Biochemist: The target is the AbrB/MazE/SpoVT family DNA-binding domain-containing protein from Desulfofundulus.

Target sequence: MHVEFVSPTPKGQVTIPKPIRDALGLTPKTKLRVYADRGRVVLEPVSPLDSLLEELEAEARQKGYTREDLEREVEAVREQLIKKLYPAGD

Starting minibinder: PSEEEEISFEDAADYARELARERPSKSIRERVTALVDEAEEGDGFPEVEERFSPEYMRYLAALIRLLPQ

Structural biologist: Every structure and binding effect here, however plausible, is computed rather than measured.

Biochemist: What does Y56A+L60I+L63M do? In the binder's third helix, Tyr56 touches target Leu49 and Leu53, Leu60 meets Leu52 and Leu53, and Leu63 meets Leu56 and Glu57.

Structural biologist: Predicted binding is reduced. Ile60 adds target Leu49 and Met63 adds Leu70, but Ala56 loses Leu53, and binder Arg51 loses its salt bridge to Asp50. The losses may outweigh the gains.

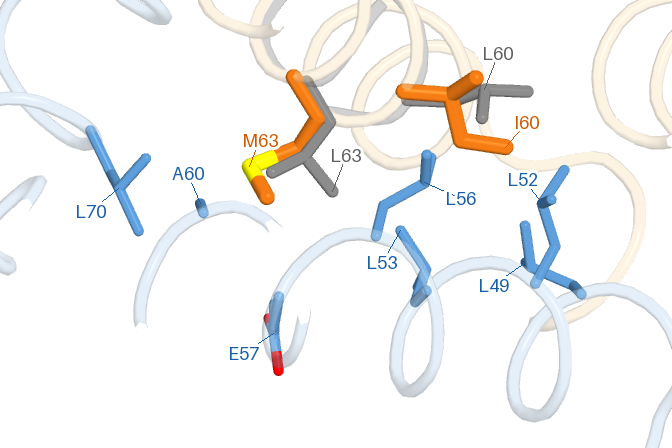
L63M and L60I near target Leu52, Leu53 and Leu56, with old side chains gray, new ones orange and target residues blue. Dashes in these pictures mark polar contacts in a single prediction; only those that persist from model to model count as bonds in the text.

Biochemist: And E5L+Y59W+L63F? Binder Glu5, in the opening loop, touches target Ile82, while Tyr59 lies against Leu53 and Val74 and hydrogen-bonds to Glu57.

Structural biologist: This mutant is expected to be a much weaker binder, with no reliable placement on the target. Larger rings may crowd the third helix's contact face.

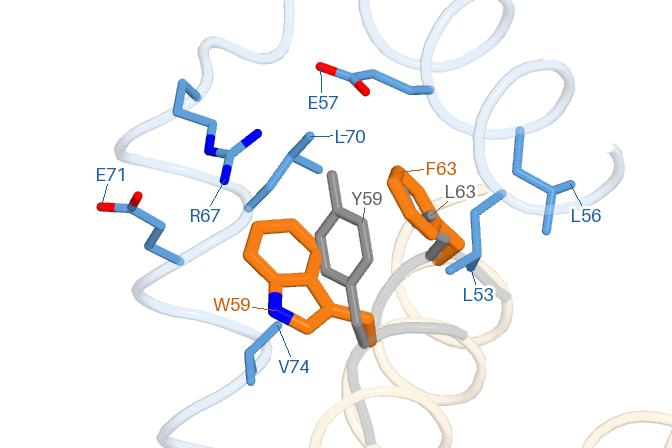
Y59W and L63F beside target Leu53, Glu57 and Leu70.

Biochemist: How about F45Q+L60F+R65Y? The binder's loop residue Phe45 touches target Pro48, and Arg65 contacts Val77 and pairs with Glu73.

Structural biologist: Predicted binding is greatly reduced, and the arrangement is uncertain. Tyrosine cannot form that salt bridge, but any of the edits could be responsible.

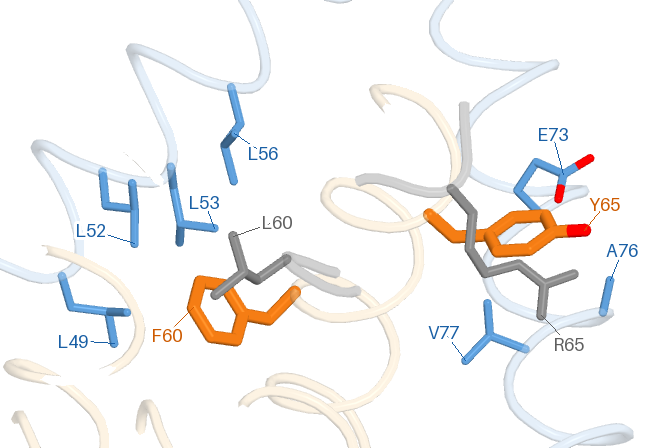
L60F and R65Y with target Leu52, Leu53 and Glu73.

Biochemist: What of E5I+E6F+R31V? Binder Glu6 makes a backbone hydrogen bond to target Tyr86. Arg31, in the second helix, touches Leu52 and pairs with Glu55.

Structural biologist: A far weaker binder is expected, and no convincing complex emerges. Losing arginine's reach and charge may contribute.

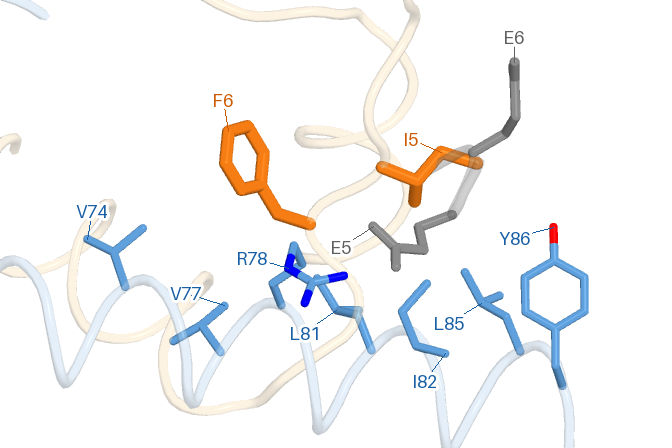
E5I and E6F laid onto the earlier pose, near target Ile82 and Tyr86.

Biochemist: And R58W+L60V? Arg58, in the binder's third helix, lies against target Val77, Arg78 and Leu81.

Structural biologist: Predicted binding is sharply reduced, leaving the docking in doubt. Tryptophan may be too bulky, or valine a poor substitute against the target's leucines.

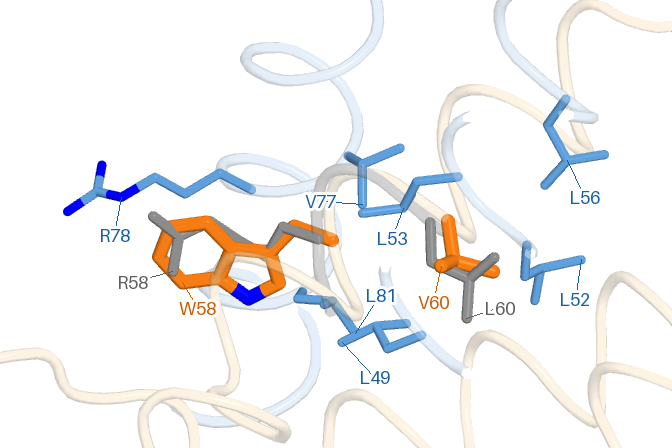
R58W and L60V with target Leu52, Leu53, Val77 and Leu81.

Biochemist: What about R58I+P68L? Binder Pro68 ends the third helix and has no lasting target contact.

Structural biologist: Predicted binding is improved, so this becomes the parent sequence. Ile58 touches only target Val77, and Leu68 stays clear. Binder Tyr15 gains a hydrogen bond to Gln80 and Arg23 a salt bridge to Glu59, though Glu18 loses its pairing with Lys84. Removing a positive charge near target Arg78 could help, as could replacing a helical proline.

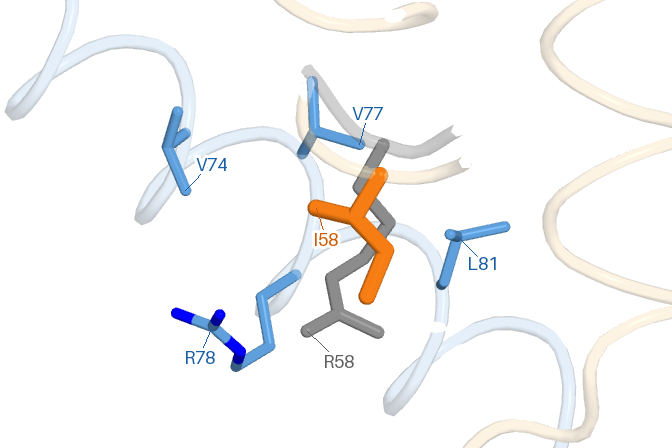
R58I near target Val77, Arg78 and Leu81.

Biochemist: Then L35I+R65S? Leu35, in the binder's second helix, covers target Pro48 and Leu49. Arg65 now also hydrogen-bonds to Gln80.

Structural biologist: Predicted binding is essentially unchanged, and the parent sequence stays. Ile35 adds target Leu52, while Ser65 hydrogen-bonds to Glu73 but loses Val77 and Gln80. The salt bridge seems dispensable here.

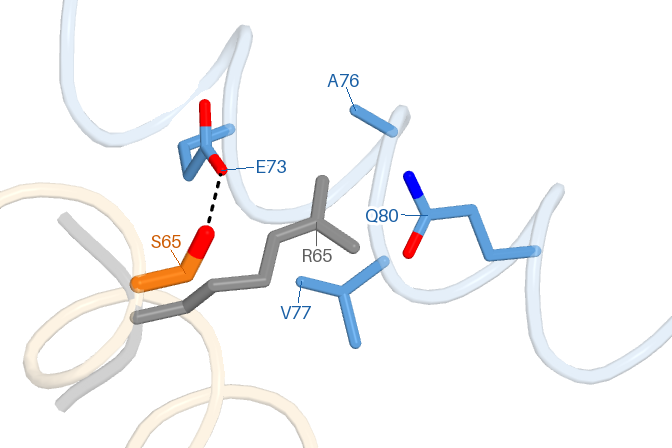
R65S beside target Glu73, Val77 and Gln80.

Biochemist: And D11A+S27R+Y56R? In the binder, first-helix Asp11 touches target Leu85, second-helix Ser27 has no regular partner, and Tyr56 rests on Leu49.

Structural biologist: It is expected to bind about as well, so it is not kept. Ala11 and Arg56 retain those contacts, Arg56 pairs with target Asp50, and Arg27 with Glu55. Water may compete with the new salt bridges.

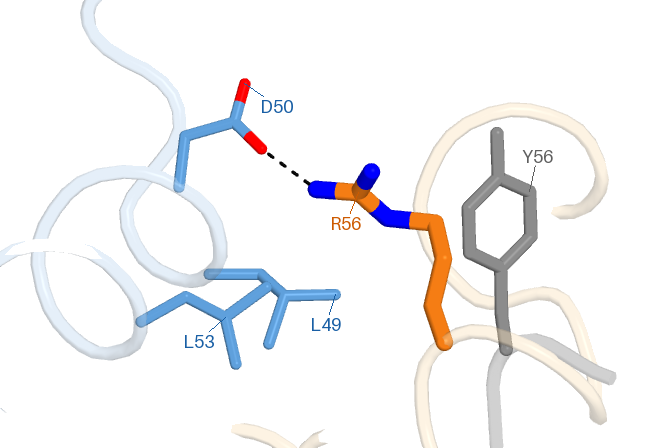
Y56R with target Leu49 and Asp50.

Biochemist: What happens with E6K+L63A? Binder Glu6 still bonds to target Tyr86, and Leu63 now touches Leu56, Glu57 and Leu70.

Structural biologist: Predicted binding is about the same. Lys6 keeps the bond, as suits a backbone interaction. Ala63 retains only target Leu56, and binder Leu66 loses its hydrogen bond to target Tyr65. The contacts don't explain this tolerance.

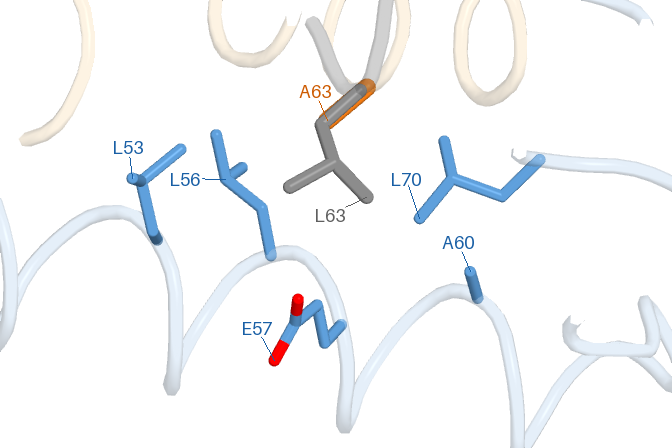
L63A near target Leu56, Glu57 and Leu70.

Biochemist: How about Y59I+L60P+A62K? Ala62, also in the binder's third helix, sits against target Glu73 and Val74.

Structural biologist: Expect a much weaker binder, with no dependable bound structure. Proline probably disrupts the helix, though the lost tyrosine and the long lysine are also suspects.

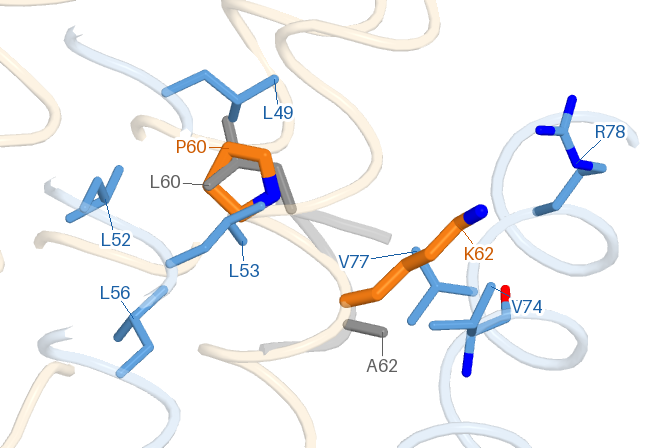
A62K and L60P with target Leu52, Leu53 and Val74.

Biochemist: And A13G+L35I? Binder Ala13, in the first helix, has no steady partner, while Leu35 meets target Pro48 and Leu49.

Structural biologist: Predicted binding is effectively unchanged. Gly13 stays away from the target, and Ile35 again reaches Leu52, apparently too little to matter here.

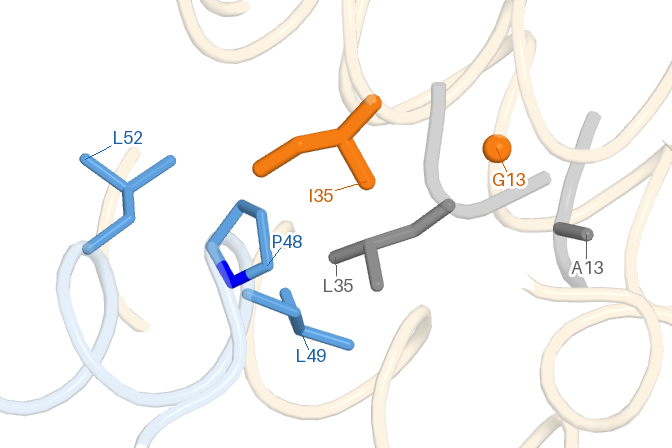
L35I and A13G, with target Pro48, Leu49 and Leu52.

Biochemist: What of E5W+A61I+A62I? Binder Glu5 now touches target Tyr86, Ala61 grazes Val77, and Ala62 faces Glu73 and Val74.

Structural biologist: Predicted binding is heavily reduced, and the placement is unreliable. The alanines may let the helices approach more closely than branched side chains allow.

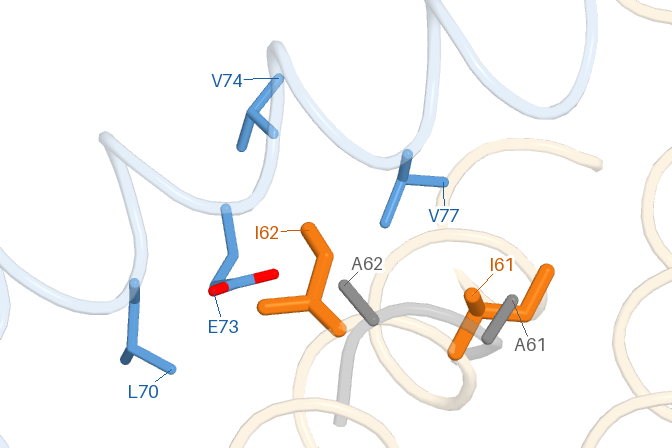
A62I and A61I near target Glu73, Val74 and Val77.

Biochemist: And E5V+I58F? Binder Ile58 rests on target Val77.

Structural biologist: This one is expected to be a weaker binder. Val5 touches target Ile82 and Tyr86, and Phe58 adds Arg78, but binder Glu6 loses its hydrogen bond and Ile7 loses Arg78. The ring may displace the opening loop.

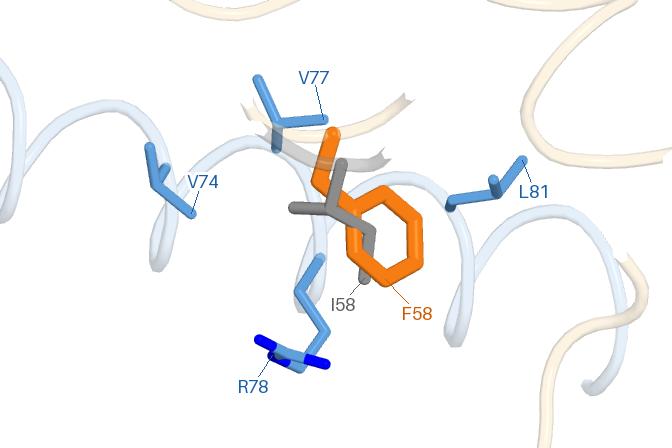
I58F beside target Val77 and Arg78.

Biochemist: What about I7V+R31W? Ile7, in that binder loop, nestles among target Arg78, Leu81, Ile82 and Leu85. Arg31 still pairs with Glu55.

Structural biologist: Predicted binding is reduced. Val7 keeps only target Leu81, and Trp31 touches Ser51, Leu52 and Glu55 without a salt bridge. Either the thinner packing or the lost charge could explain it.

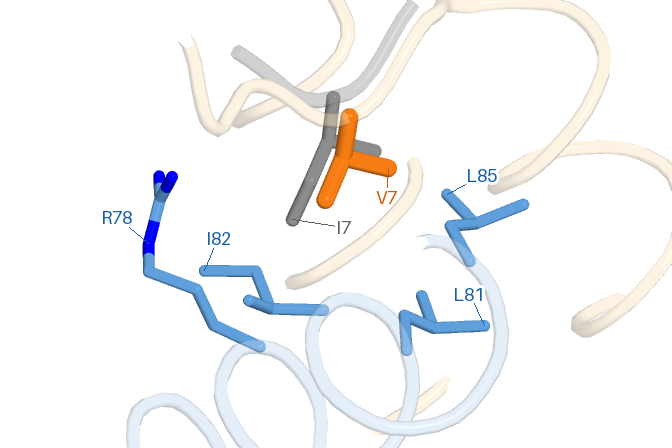
I7V with target Arg78, Leu81, Ile82 and Leu85.

Biochemist: And E38D+R51Q? Binder Glu38, in the second helix, lacks a steady partner, and loop residue Arg51 now just brushes target Ser47 and Leu49.

Structural biologist: Predicted binding is practically unchanged. Gln51 settles against target Leu49 and Asp38 stays free, suggesting that both positions are peripheral.

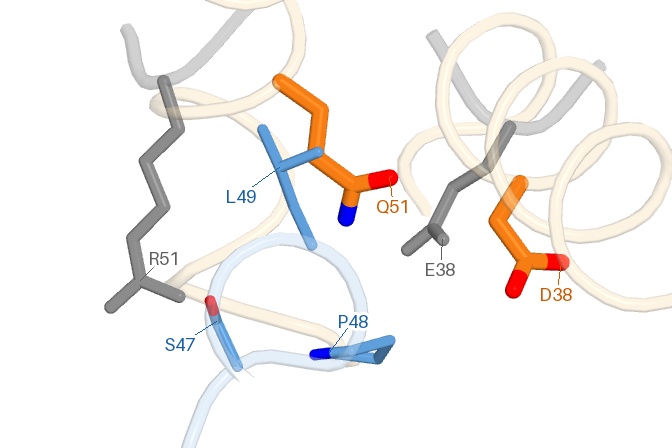
R51Q and E38D near target Ser47, Pro48 and Leu49.

Biochemist: What does D11A+L35I+Y56R do? Those binder positions touch target Leu85, the Pro48–Leu49 patch and Leu49, respectively.

Structural biologist: It is expected to be a stronger binder and becomes the parent sequence. Ala11 keeps target Leu85, Ile35 adds Leu52, and Arg56 pairs with Asp50. Each edit appeared earlier in a neutral mutant, so small benefits may be adding up.

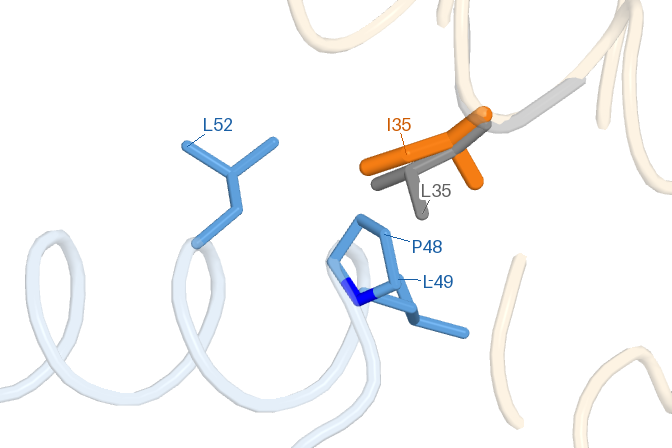
L35I near target Pro48, Leu49 and Leu52, with the old binder laid onto the new pose.

Biochemist: And E38I+L63F? Binder Glu38 skims target Pro48, and Leu63 meets Leu56, Glu57 and Leu70.

Structural biologist: Predicted binding is reduced. Ile38 remains marginal. Phe63 adds target Leu53 and Ala60, but binder Tyr59 loses Leu53 and Glu57, hydrogen bond included. The ring probably crowds its neighbor.

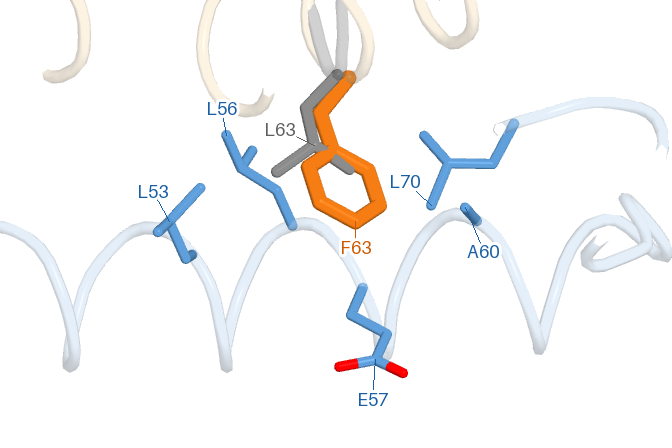
L63F among target Leu53, Leu56, Glu57, Ala60 and Leu70.

Biochemist: How about Y59E+A62R+R65Y? Binder Tyr59 bonds to target Glu57, while Ala62 and Arg65 both meet Glu73.

Structural biologist: A far weaker binder is expected, with no trustworthy docking. Glutamate could repel target Glu57, and arginine may not fit the alanine's space.

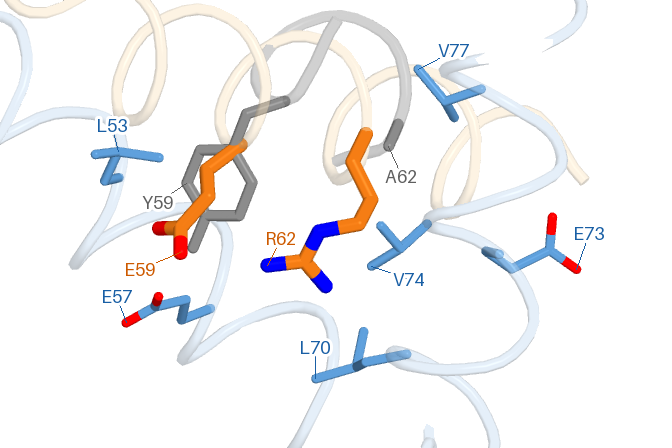
A62R and Y59E with target Glu57, Glu73 and Val74.

Biochemist: And E5R+F9A+Y15L? Binder Glu5 and first-helix Phe9 have no steady contacts in this parent sequence. Tyr15 touches target Val77 and Leu81 and hydrogen-bonds to Gln80.

Structural biologist: Predicted binding is improved, and the edits are kept. Arg5 lies against target Ile82 and Tyr86, Ala9 stays clear, and Leu15 meets Gln80 and Leu81 without the hydrogen bond. Binder Ala62 gains Val77 and Arg65 gains Ala76, so the smaller leucine may permit closer seating, though no edit is isolated.

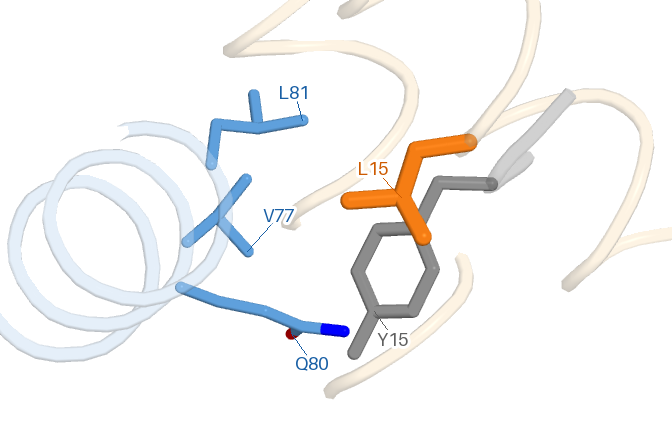
Y15L beside target Val77, Gln80 and Leu81.

Biochemist: Which design is best overall?

Structural biologist: That one, carrying E5R+F9A+D11A+Y15L+L35I+Y56R+R58I+P68L. Its predicted binding is greatly improved over the start, and its interface is modelled with confidence.

Final sequence: PSEEREISAEAAADLARELARERPSKSIRERVTAIVDEAEEGDGFPEVEERFSPERMIYLAALIRLLLQ

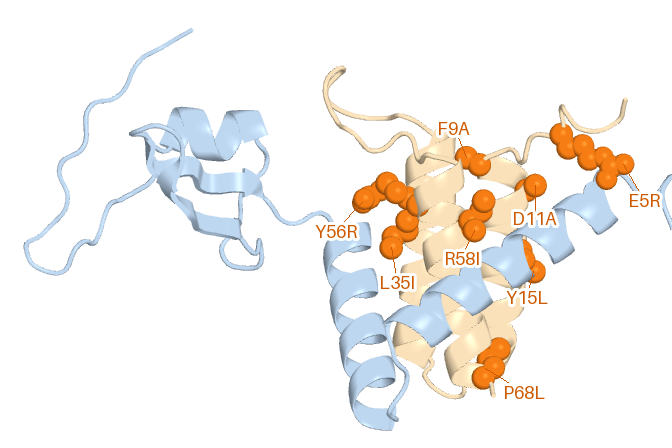
The final complex, with the target pale blue, the binder pale orange and side chains that differ from the start as orange spheres.

Biochemist: What does this target want from a binder?

Structural biologist: The predictions favor aliphatic side chains along its hydrophobic helical surfaces: binder Ile35 and Leu60 over the target's Leu49–Leu53 stretch, Leu63, Leu66 and Leu67 around Leu56 and Leu70, and Ile7 and Leu15 around Leu81. Binder Tyr59 supplies both packing and a hydrogen bond to Glu57. Binder arginines 23, 31, 56 and 65 meet target Glu59, Glu55, Asp50 and Glu73, though extra salt bridges alone guarantee nothing.

They also favor keeping binder positions 61 and 62 small. Avoid aromatic rings at 58 and 63, shortening Ile7, and replacing Arg31, Tyr59 or Leu60. Since the edits came in groups, each of those warnings remains an inference.